# Fitting an antibody Fv to a Xanthomonas LprI-like domain

The starting design is an antibody Fv lying across the helices of its target, a lysozyme inhibitor LprI-like N-terminal domain-containing protein from Xanthomonas.

Target: MRYILLILTLLGCPALQAAPRCFNPATTAESNACWNDEVGLSQDRLTDYLTAARERAMTVLNVPAEAFDNAQAAWTRYKDLQCGNVRKQWGNATVGPAKAASCIVDLNDQRSHDLWKHYLTYVDRTPSIRPEPALRSGK

Starting design: VH: QVQLVQSGAEVKKPGASVKVSCKAFGYTFDFYSYHWVRQAPGQGLEWVGWIYLFFDFTRYAQKFQGRVTMTRDTSISTAYMELSRLRSDDTAVYYCAREHPYHPRLLDSWGQGTMVTVSS VL: DIQMTQSPSSVSASVGDRVTIACQASQYISRSLNWYQQRPGKAPQLLIYAGSHLQSGVPSRFSGSGSGTDFTLTINSLQPEDFATYYCQQDLRQPSTFGGGTKLEIK

Predicted structure:
């Protein structure tokens, strides 16, 4: 009787895999659906880095929770207003929602990277607490 | 001072639709995300979906995909969840919950719930 | 999806007792775990977030601990208002998933 070695793999979405950009959808509806997903996925990535960064900031780096949270709140407000201005720039153009979503995703990913850089790395060559998050820069 | 007030109980037949409202008081409505969570009688909590109010982006749990729509009307500070093609196992209390301003998916304020009963 | 397993499903206790409630995630969630209290006929209320941080206004007799997959909620010196159902929730990935709940009943 042969035992099958069951290798229990951690069910992990690659937290650092850059999601493909929403490419040439056939319709505006397909473009919007793709961007709904990308916005949500970028927020999932940000939450991972926020949770880890907040913990390290408080326990190791002498940044009080209130100071960390205030910076995040200000950044969240900035994101909404900045990407709201991007949305206004496009008026009633059918591409407008996609432009706003791209703005949100780019800012979320930039914030994840900034949190990684400032809170989740070491001054020596010790591997970082989280992998370096991908950026969507190059647009 | 944050308060979420939901629409009243609904009784529906299988195959019908229901639209639940959630009105916000005591803060700037459109700077937050909202979640919808349901609870069948005697059961636990089940996430239904999320809406990013400022931009009207949504994500839904797979089991509700194609049957649920989440919308908002910022002029009256109200979020909506519509569930179509109702079944008896959709009988539940449906809650709206506000996402924390800077902690995604943390639900720091909840509506009182709306009982939706689906009976044949 | 990340499944959350909560134990026990119910517990009987007296005022002044210490109670612990366990929550296990099906995969690593770091500290992305929240605890909610639900009194009968009421909506859930946030107690603890990020594994161990008390929400504003929550009494210090509540505490949370754990990281990774195994988490606990501890209530020291139970009060009459603590008799409720408690839910854990992971908030790392959508769909955000909840534990099955633990009903805390007066003995």
């Amino acid at each position: 009787m042969r035992y099958i070695l069951l290798i229990l793999t951690l069910l992990g979405c690659p937290a650092l895999q850059a999601a493909p950009r929403c490419f040439n959808p056939a319709t505006t509806a397909e473009s919007n659906a793709c961007w709904n997903d990308e916005v949500g996925l970028s927020q999932d990535r940000l939450t991972d880095y926020l949770t880890a960064a907040r913990e390290r900031a408080m326990t190791v780096l002498n940044v009080p929770a209130e100071a960390f949270d205030n910076a995040q709140a200000a950044w969240t407000r900035y994101k909404d207003l900045q990407c709201g201005n991007v949305r206004k720039q496009w008026g009633n153009a059918t591409v407008g929602p996609a432009k706003a979503a791209s703005c949100i995703v780019d800012l979320n990913d930039q914030r994840s990277h900034d949190l990684w850089k400032h809170y989740l790395t070491y001054v020596d060559r010790t591997p970082s607490i989280r992998p370096e998050p991908a950026l969507r820069s190059g647009k | 001072q944050v308060q979420l007030v939901q629409s009243g109980a609904e009784v529906k037949k299988p195959g019908a639709s229901v639209k639940v409202s959630c009105k916000a008081f005591g803060y700037t409505f459109d700077f937050y995300s909202y979640h919808w969570v349901r609870q069948a009688p005697g059961q636990g909590l089940e996430w239904v979906g999320w809406i990013y109010l400022f931009f009207d982006f949504t994500r839904y749990a797979q089991k509700f995909q194609g049957r649920v729509t989440m919308t908002r009307d910022t002029s009256i500070s109200t979020a909506y969840m519509e569930l179509s093609r109702l079944r008896s196992d959709d009988t539940a209390v449906y809650y709206c919950a506000r996402e924390h301003p800077y902690h995604p998916r943390l639900l720091d304020s909840w509506g009182q719930g709306t009982m939706v009963t689906v009976s044949s | 999806d990340i499944q959350m397993t909560q134990s026990p499903s119910s517990v009987s206790a007296s005022v002044g007792d210490r109670v612990t409630i366990a929550c296990q995630a099906s995969q690593y969630i770091s500290r992305s775990l929240n605890w909610y209290q639900q009194r009968p006929g009421k909506a859930p209320q946030l107690l603890i977030y990020a594994g161990s941080h008390l929400q504003s206004g929550v009494p210090s007799r509540f505490s949370g601990s754990g990281s990774g997959t195994d988490f606990t909620l501890t209530i020291n010196s139970l009060q009459p208002e603590d008799f409720a159902t408690y839910y854990c929730q992971q908030d790392l990935r959508q769909p955000s998933t909840f534990g099955g709940g633990t009903k805390l009943e007066i003995k």

Heavy CDR-H2 lays aromatic rings around target Asp80 and Ile104, CDR-H3 reaches target Asp44 and Leu50, and the light chain meets target Asp48 through Met58. Antibody residues are labelled heavy or light and numbered sequentially along each chain. All structures and outcomes here are model predictions, untested by experiment.

## The light-chain loops and CDR-H2

Q: Light Ser32 hydrogen-bonds to target Thr51. What does Ser32Glu do?

A: The modelled interface deteriorates sharply, and no reliable pose emerges. A long, charged side chain probably fits poorly here.

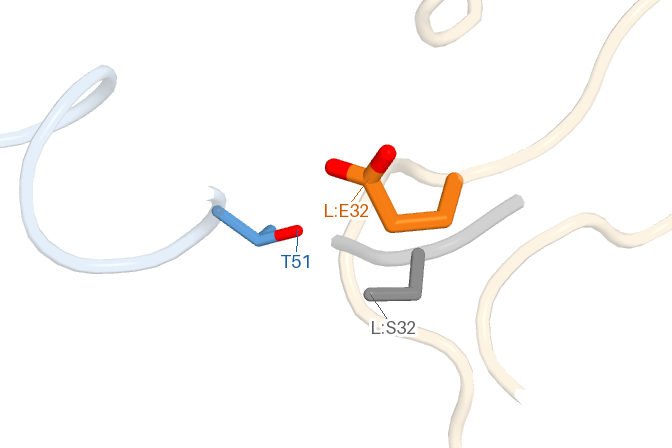
Light Ser32Glu beside target Thr51, with the old side chain gray, the new one orange and the target blue. In every panel, a dashed line is a polar contact in that particular model; a bond that most other predictions lack is treated as absent in the text.

Q: Light Leu92 rests against target Asp48. How does Leu92Thr fare?

A: It scores far below the start and cannot be placed confidently. Threonine may be too short to cover this surface.

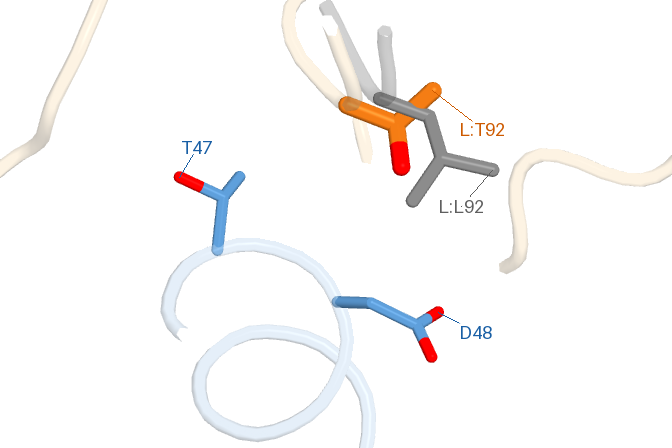
Light Leu92Thr with target Thr47 and Asp48.

Q: Heavy Phe54 touches target Asp80, and heavy Thr58's backbone hydrogen-bonds to target Asn36. What about Phe54Tyr with Thr58Gln?

A: This mutant comes out behind in the prediction. Its pose is uncertain, and neither swap can be blamed alone.

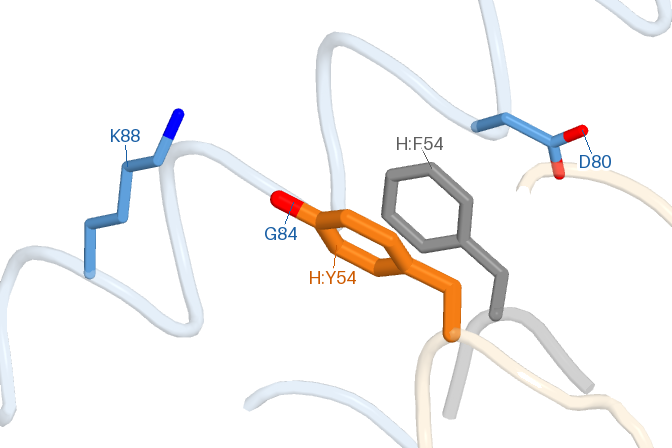
Heavy Phe54Tyr with target Asp80, Gly84 and Lys88.

Q: Light Asp91 only grazes target Thr47. Does Asp91Asn matter?

A: It scores below the start. Asparagine makes the same faint contact, while heavy Arg59 and Arg105 lose contacts at target Gly40 and Gln43, suggesting an indirect effect.

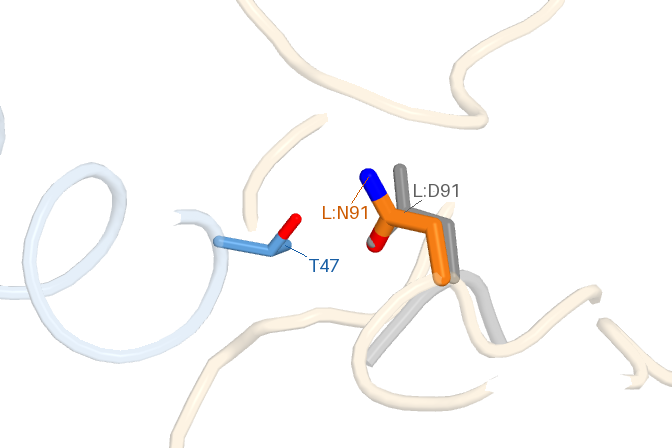
Light Asp91Asn beside target Thr47.

## CDR-H3 and CDR-L3

Q: Heavy Arg105 forms a salt bridge with target Asp44 and hydrogen-bonds to target Thr47 and the backbone of Gly40 and Gln43. What follows from Arg105Ile?

A: The modelled interface deteriorates greatly, leaving no dependable pose. The likely reason is that isoleucine's side chain offers neither charge nor hydrogen bonds.

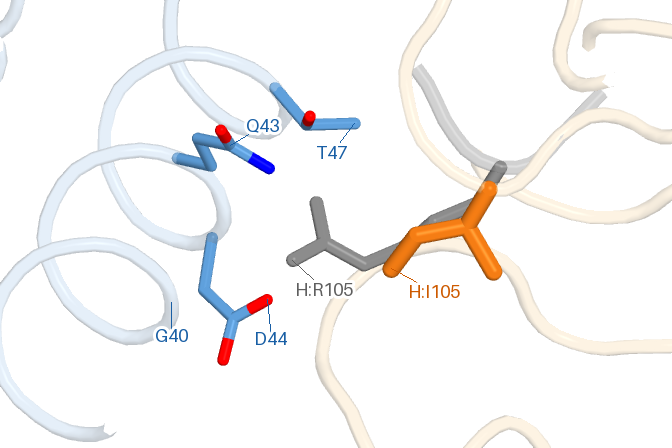
Heavy Arg105Ile with target Gly40, Gln43, Asp44 and Thr47.

Q: Heavy Pro104 sits against target Leu50. How does Pro104Leu compare?

A: It scores far above the start and becomes the running best. Leucine reaches both target Leu46 and Leu50, probably filling a hydrophobic patch more fully. Elsewhere, heavy Phe54 gains contact with target Leu81 and light His53 hydrogen-bonds to target Glu55, though heavy Arg105 loses hydrogen bonds.

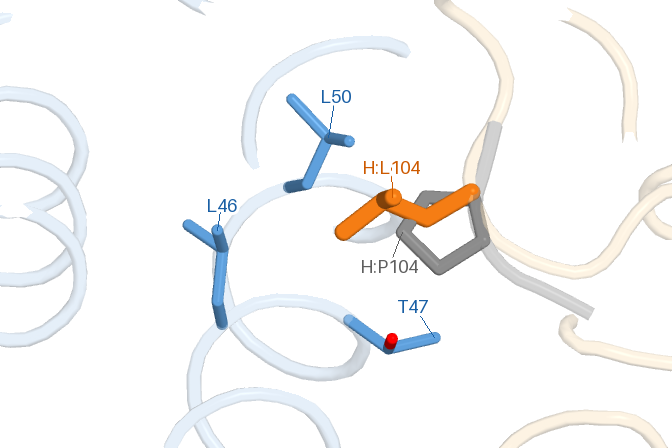
Heavy Pro104Leu with target Leu46, Thr47 and Leu50.

Q: Heavy Tyr102 contacts target Asp69, Gln72 and Ala73, while light Asp91 brushes target Thr47. What do heavy Tyr102His and light Asp91Thr do together?

A: The modelled interface improves, and both swaps join the running best. Histidine lets go of target Ala73, and threonine remains marginal. Heavy His103 gains a hydrogen bond to target Thr76, and heavy Leu104 shifts from target Leu46 to Arg54. The loop may settle better, but neither swap earns separate credit.

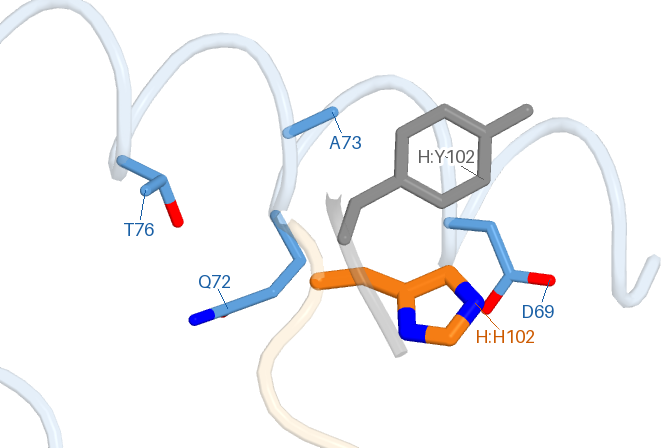
Heavy Tyr102His with target Asp69, Gln72, Ala73 and Thr76.

Q: Light Gln94 hardly reaches target Asp44. What happens with Gln94Val?

A: The mutant scores below the running best. Valine's backbone hydrogen-bonds to target Asp44, but heavy Arg59 and His103 lose hydrogen bonds to target Gly40 and Thr76. Those losses may outweigh the local gain.

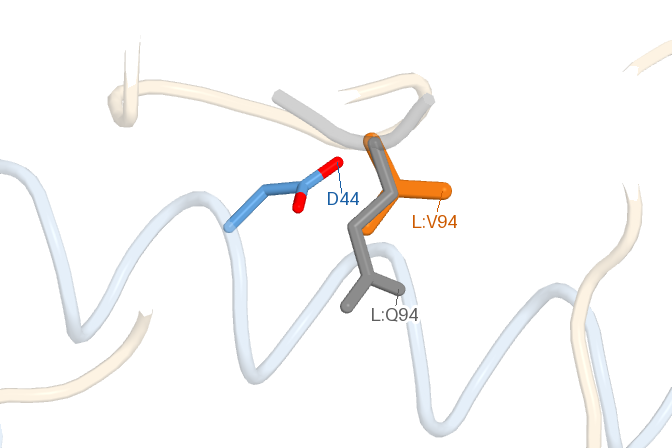
Light Gln94Val beside target Asp44.

Q: Heavy Arg105 now pairs with target Asp44 and lies against Thr47, while light Leu92 covers target Asp48. How does heavy Arg105Ile fare alongside light Leu92Tyr?

A: The pair comes out far behind in the prediction. Tyrosine keeps the contact with target Asp48, but isoleucine merely skims target Thr47. Given its earlier result alone, Arg105Ile is the likely cause, through the lost salt bridge.

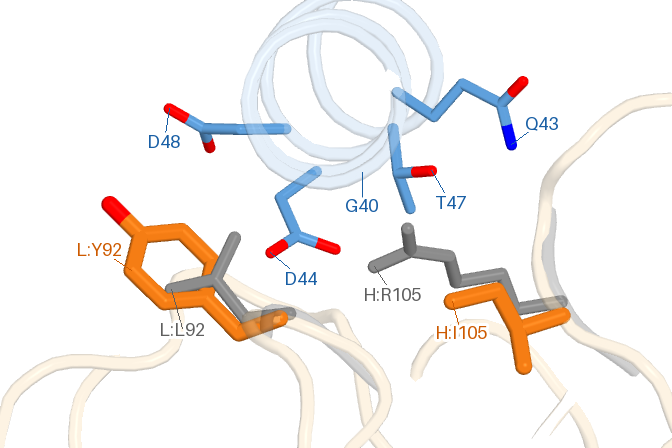
Heavy Arg105Ile and light Leu92Tyr with target Asp44, Thr47 and Asp48.

## Around the rim

Q: Light Arg31 lies against target Glu55. What does Arg31His change?

A: It scores about level with the running best and is not kept. Histidine preserves the contact, so arginine seems dispensable here.

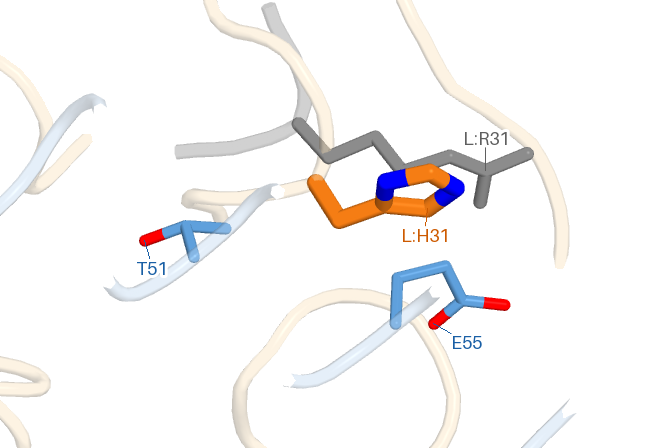
Light Arg31His with target Thr51 and Glu55.

Q: Heavy Phe31 leans on target Arg77, and light Ile29 has no lasting target contact. What about heavy Phe31Asp with light Ile29Val?

A: The prediction is about even, and neither swap is kept. Aspartate forms a salt bridge with target Arg77, perhaps offsetting the lost ring packing, while valine stays clear of the target.

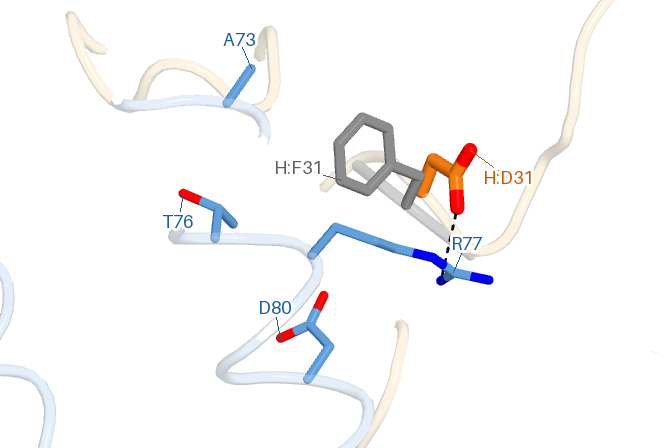
Heavy Phe31Asp with target Ala73, Thr76, Arg77 and Asp80.

Q: Light His53 hydrogen-bonds to target Glu55 and touches Met58, while light Leu92 meets target Asp48. How do His53Glu and Leu92Tyr compare?

A: The modelled interface holds steady, so the running best stands. Glutamate pairs with target Arg54, which loses its hydrogen bond from light Tyr49, plausibly an even trade. Tyrosine still covers target Asp48.

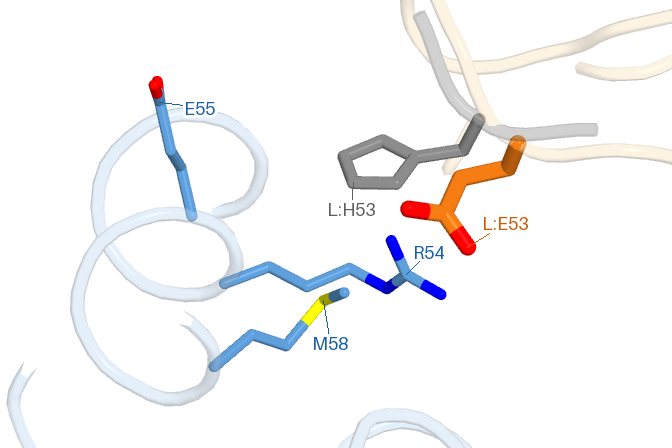
Light His53Glu with target Arg54, Glu55 and Met58.

## The heavy-chain rings and CDR-L1

Q: Heavy His102 contacts target Asp69 and Gln72, and light Ser32 now just brushes target Thr47 and Thr51. What follows from heavy His102Gly with light Ser32Ala?

A: The mutant roughly ties the running best and is set aside. Both new residues make only glancing contacts, suggesting that neither old side chain is essential.

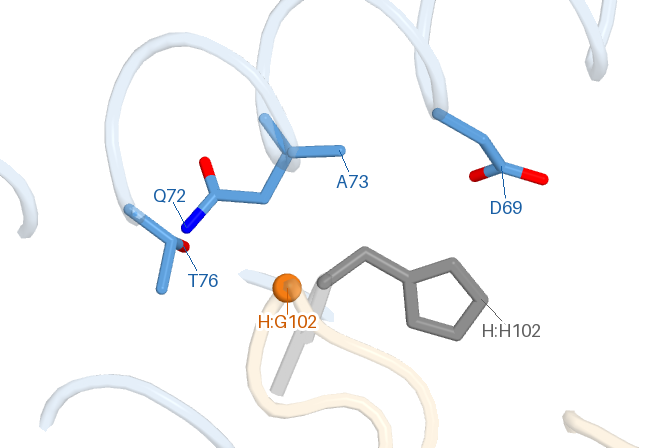
Heavy His102Gly with target Asp69, Gln72, Ala73 and Thr76.

Q: Heavy Phe54 covers target Asp80 and Leu81, and heavy Thr58 retains its backbone bond to target Asn36. What do Phe54Val and Thr58Leu do?

A: Together they score far below the running best. Valine misses target Leu81, the bond to target Asn36 disappears, and heavy Tyr52 leaves target Val39. Either swap, or both, may unseat CDR-H2.

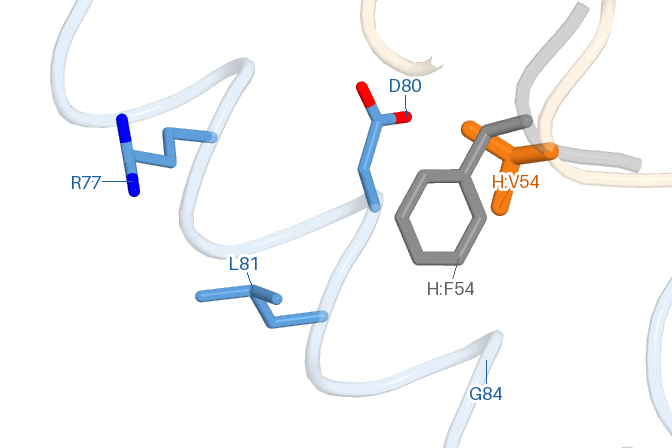
Heavy Phe54Val with target Arg77, Asp80, Leu81 and Gly84.

Q: Heavy Asp30 forms a salt bridge with target Arg77. Heavy His103 touches target Leu46 and hydrogen-bonds to Thr76, Lys79 and, through its backbone, Thr47. What about Asp30Ser with His103Leu?

A: The pair comes out about level in the prediction and is not kept. The salt bridge and side-chain hydrogen bonds go, but leucine retains the backbone bond and rests on target Thr76, which may suffice.

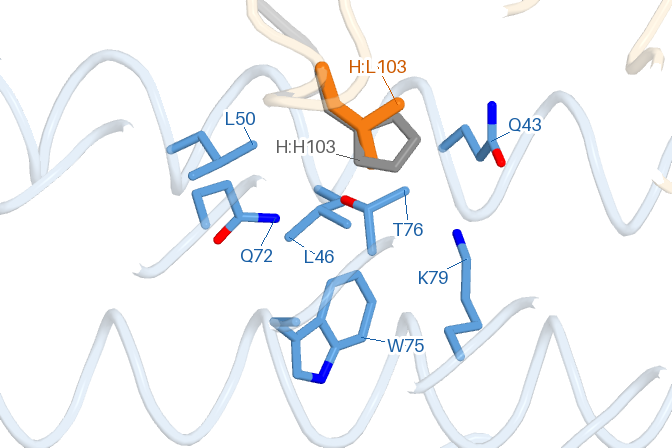
Heavy His103Leu with target Leu46, Trp75, Thr76 and Lys79.

Q: Heavy His103 has those same contacts, and light Tyr28 skims target Arg130. How do heavy His103Tyr and light Tyr28Trp fare?

A: They score about the same as the running best, which stands. Tyrosine moves to target Leu50, Thr51 and Arg54, hydrogen-bonding to Thr51, while tryptophan meets target Asp48 and Arg130. New contacts apparently balance lost ones.

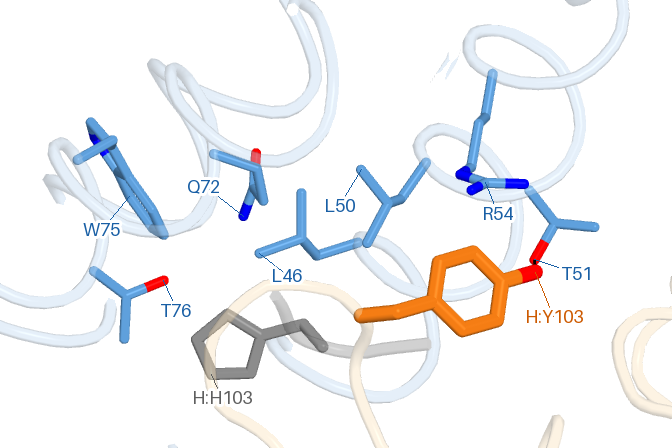
Heavy His103Tyr with target Leu50, Thr51, Arg54 and Thr76.

## The whole interface

The overall best carries heavy Pro104Leu, heavy Tyr102His and light Asp91Thr, and comes out far ahead of the start in the prediction, with a confidently modelled interface.

Final design: VH: QVQLVQSGAEVKKPGASVKVSCKAFGYTFDFYSYHWVRQAPGQGLEWVGWIYLFFDFTRYAQKFQGRVTMTRDTSISTAYMELSRLRSDDTAVYYCAREHPHHLRLLDSWGQGTMVTVSS VL: DIQMTQSPSSVSASVGDRVTIACQASQYISRSLNWYQQRPGKAPQLLIYAGSHLQSGVPSRFSGSGSGTDFTLTINSLQPEDFATYYCQQTLRQPSTFGGGTKLEIK

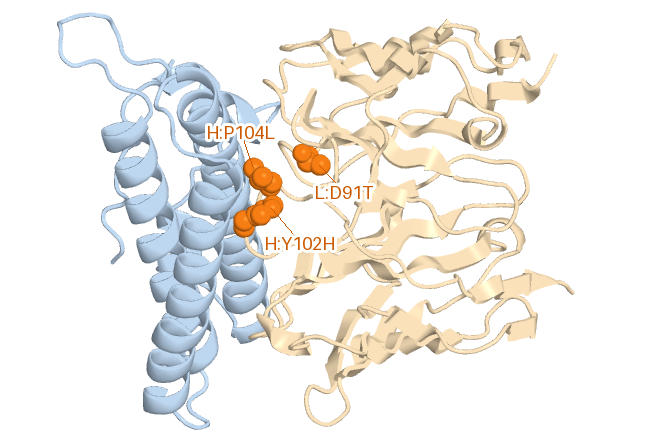
The final complex, with the target pale blue, the binder pale orange and the changed side chains as orange spheres.

Against this target, the predictions favor leucine at heavy 104, supplying hydrophobic bulk beside target Leu50, and arginine at heavy 105, supplying positive charge to target Asp44. They also favor leaving CDR-H2 intact: heavy Tyr52, Phe54, Phe55 and Phe57 form an aromatic surface, heavy Thr58 bonds to target Asn36, and heavy Arg59 pairs with target Asp44. Only positions 54 and 58 of that loop are varied, always together.

Light 92 appears to need a large side chain, and light 32 a small, neutral one. Heavy 30, 31, 102 and 103 and light 28, 29, 31 and 53 look more tolerant, mostly on evidence from paired swaps. The predictions argue against glutamate at light 32, threonine at light 92 and isoleucine at heavy 105. They also disfavor light Asp91Asn and Gln94Val, even though those positions scarcely meet the target.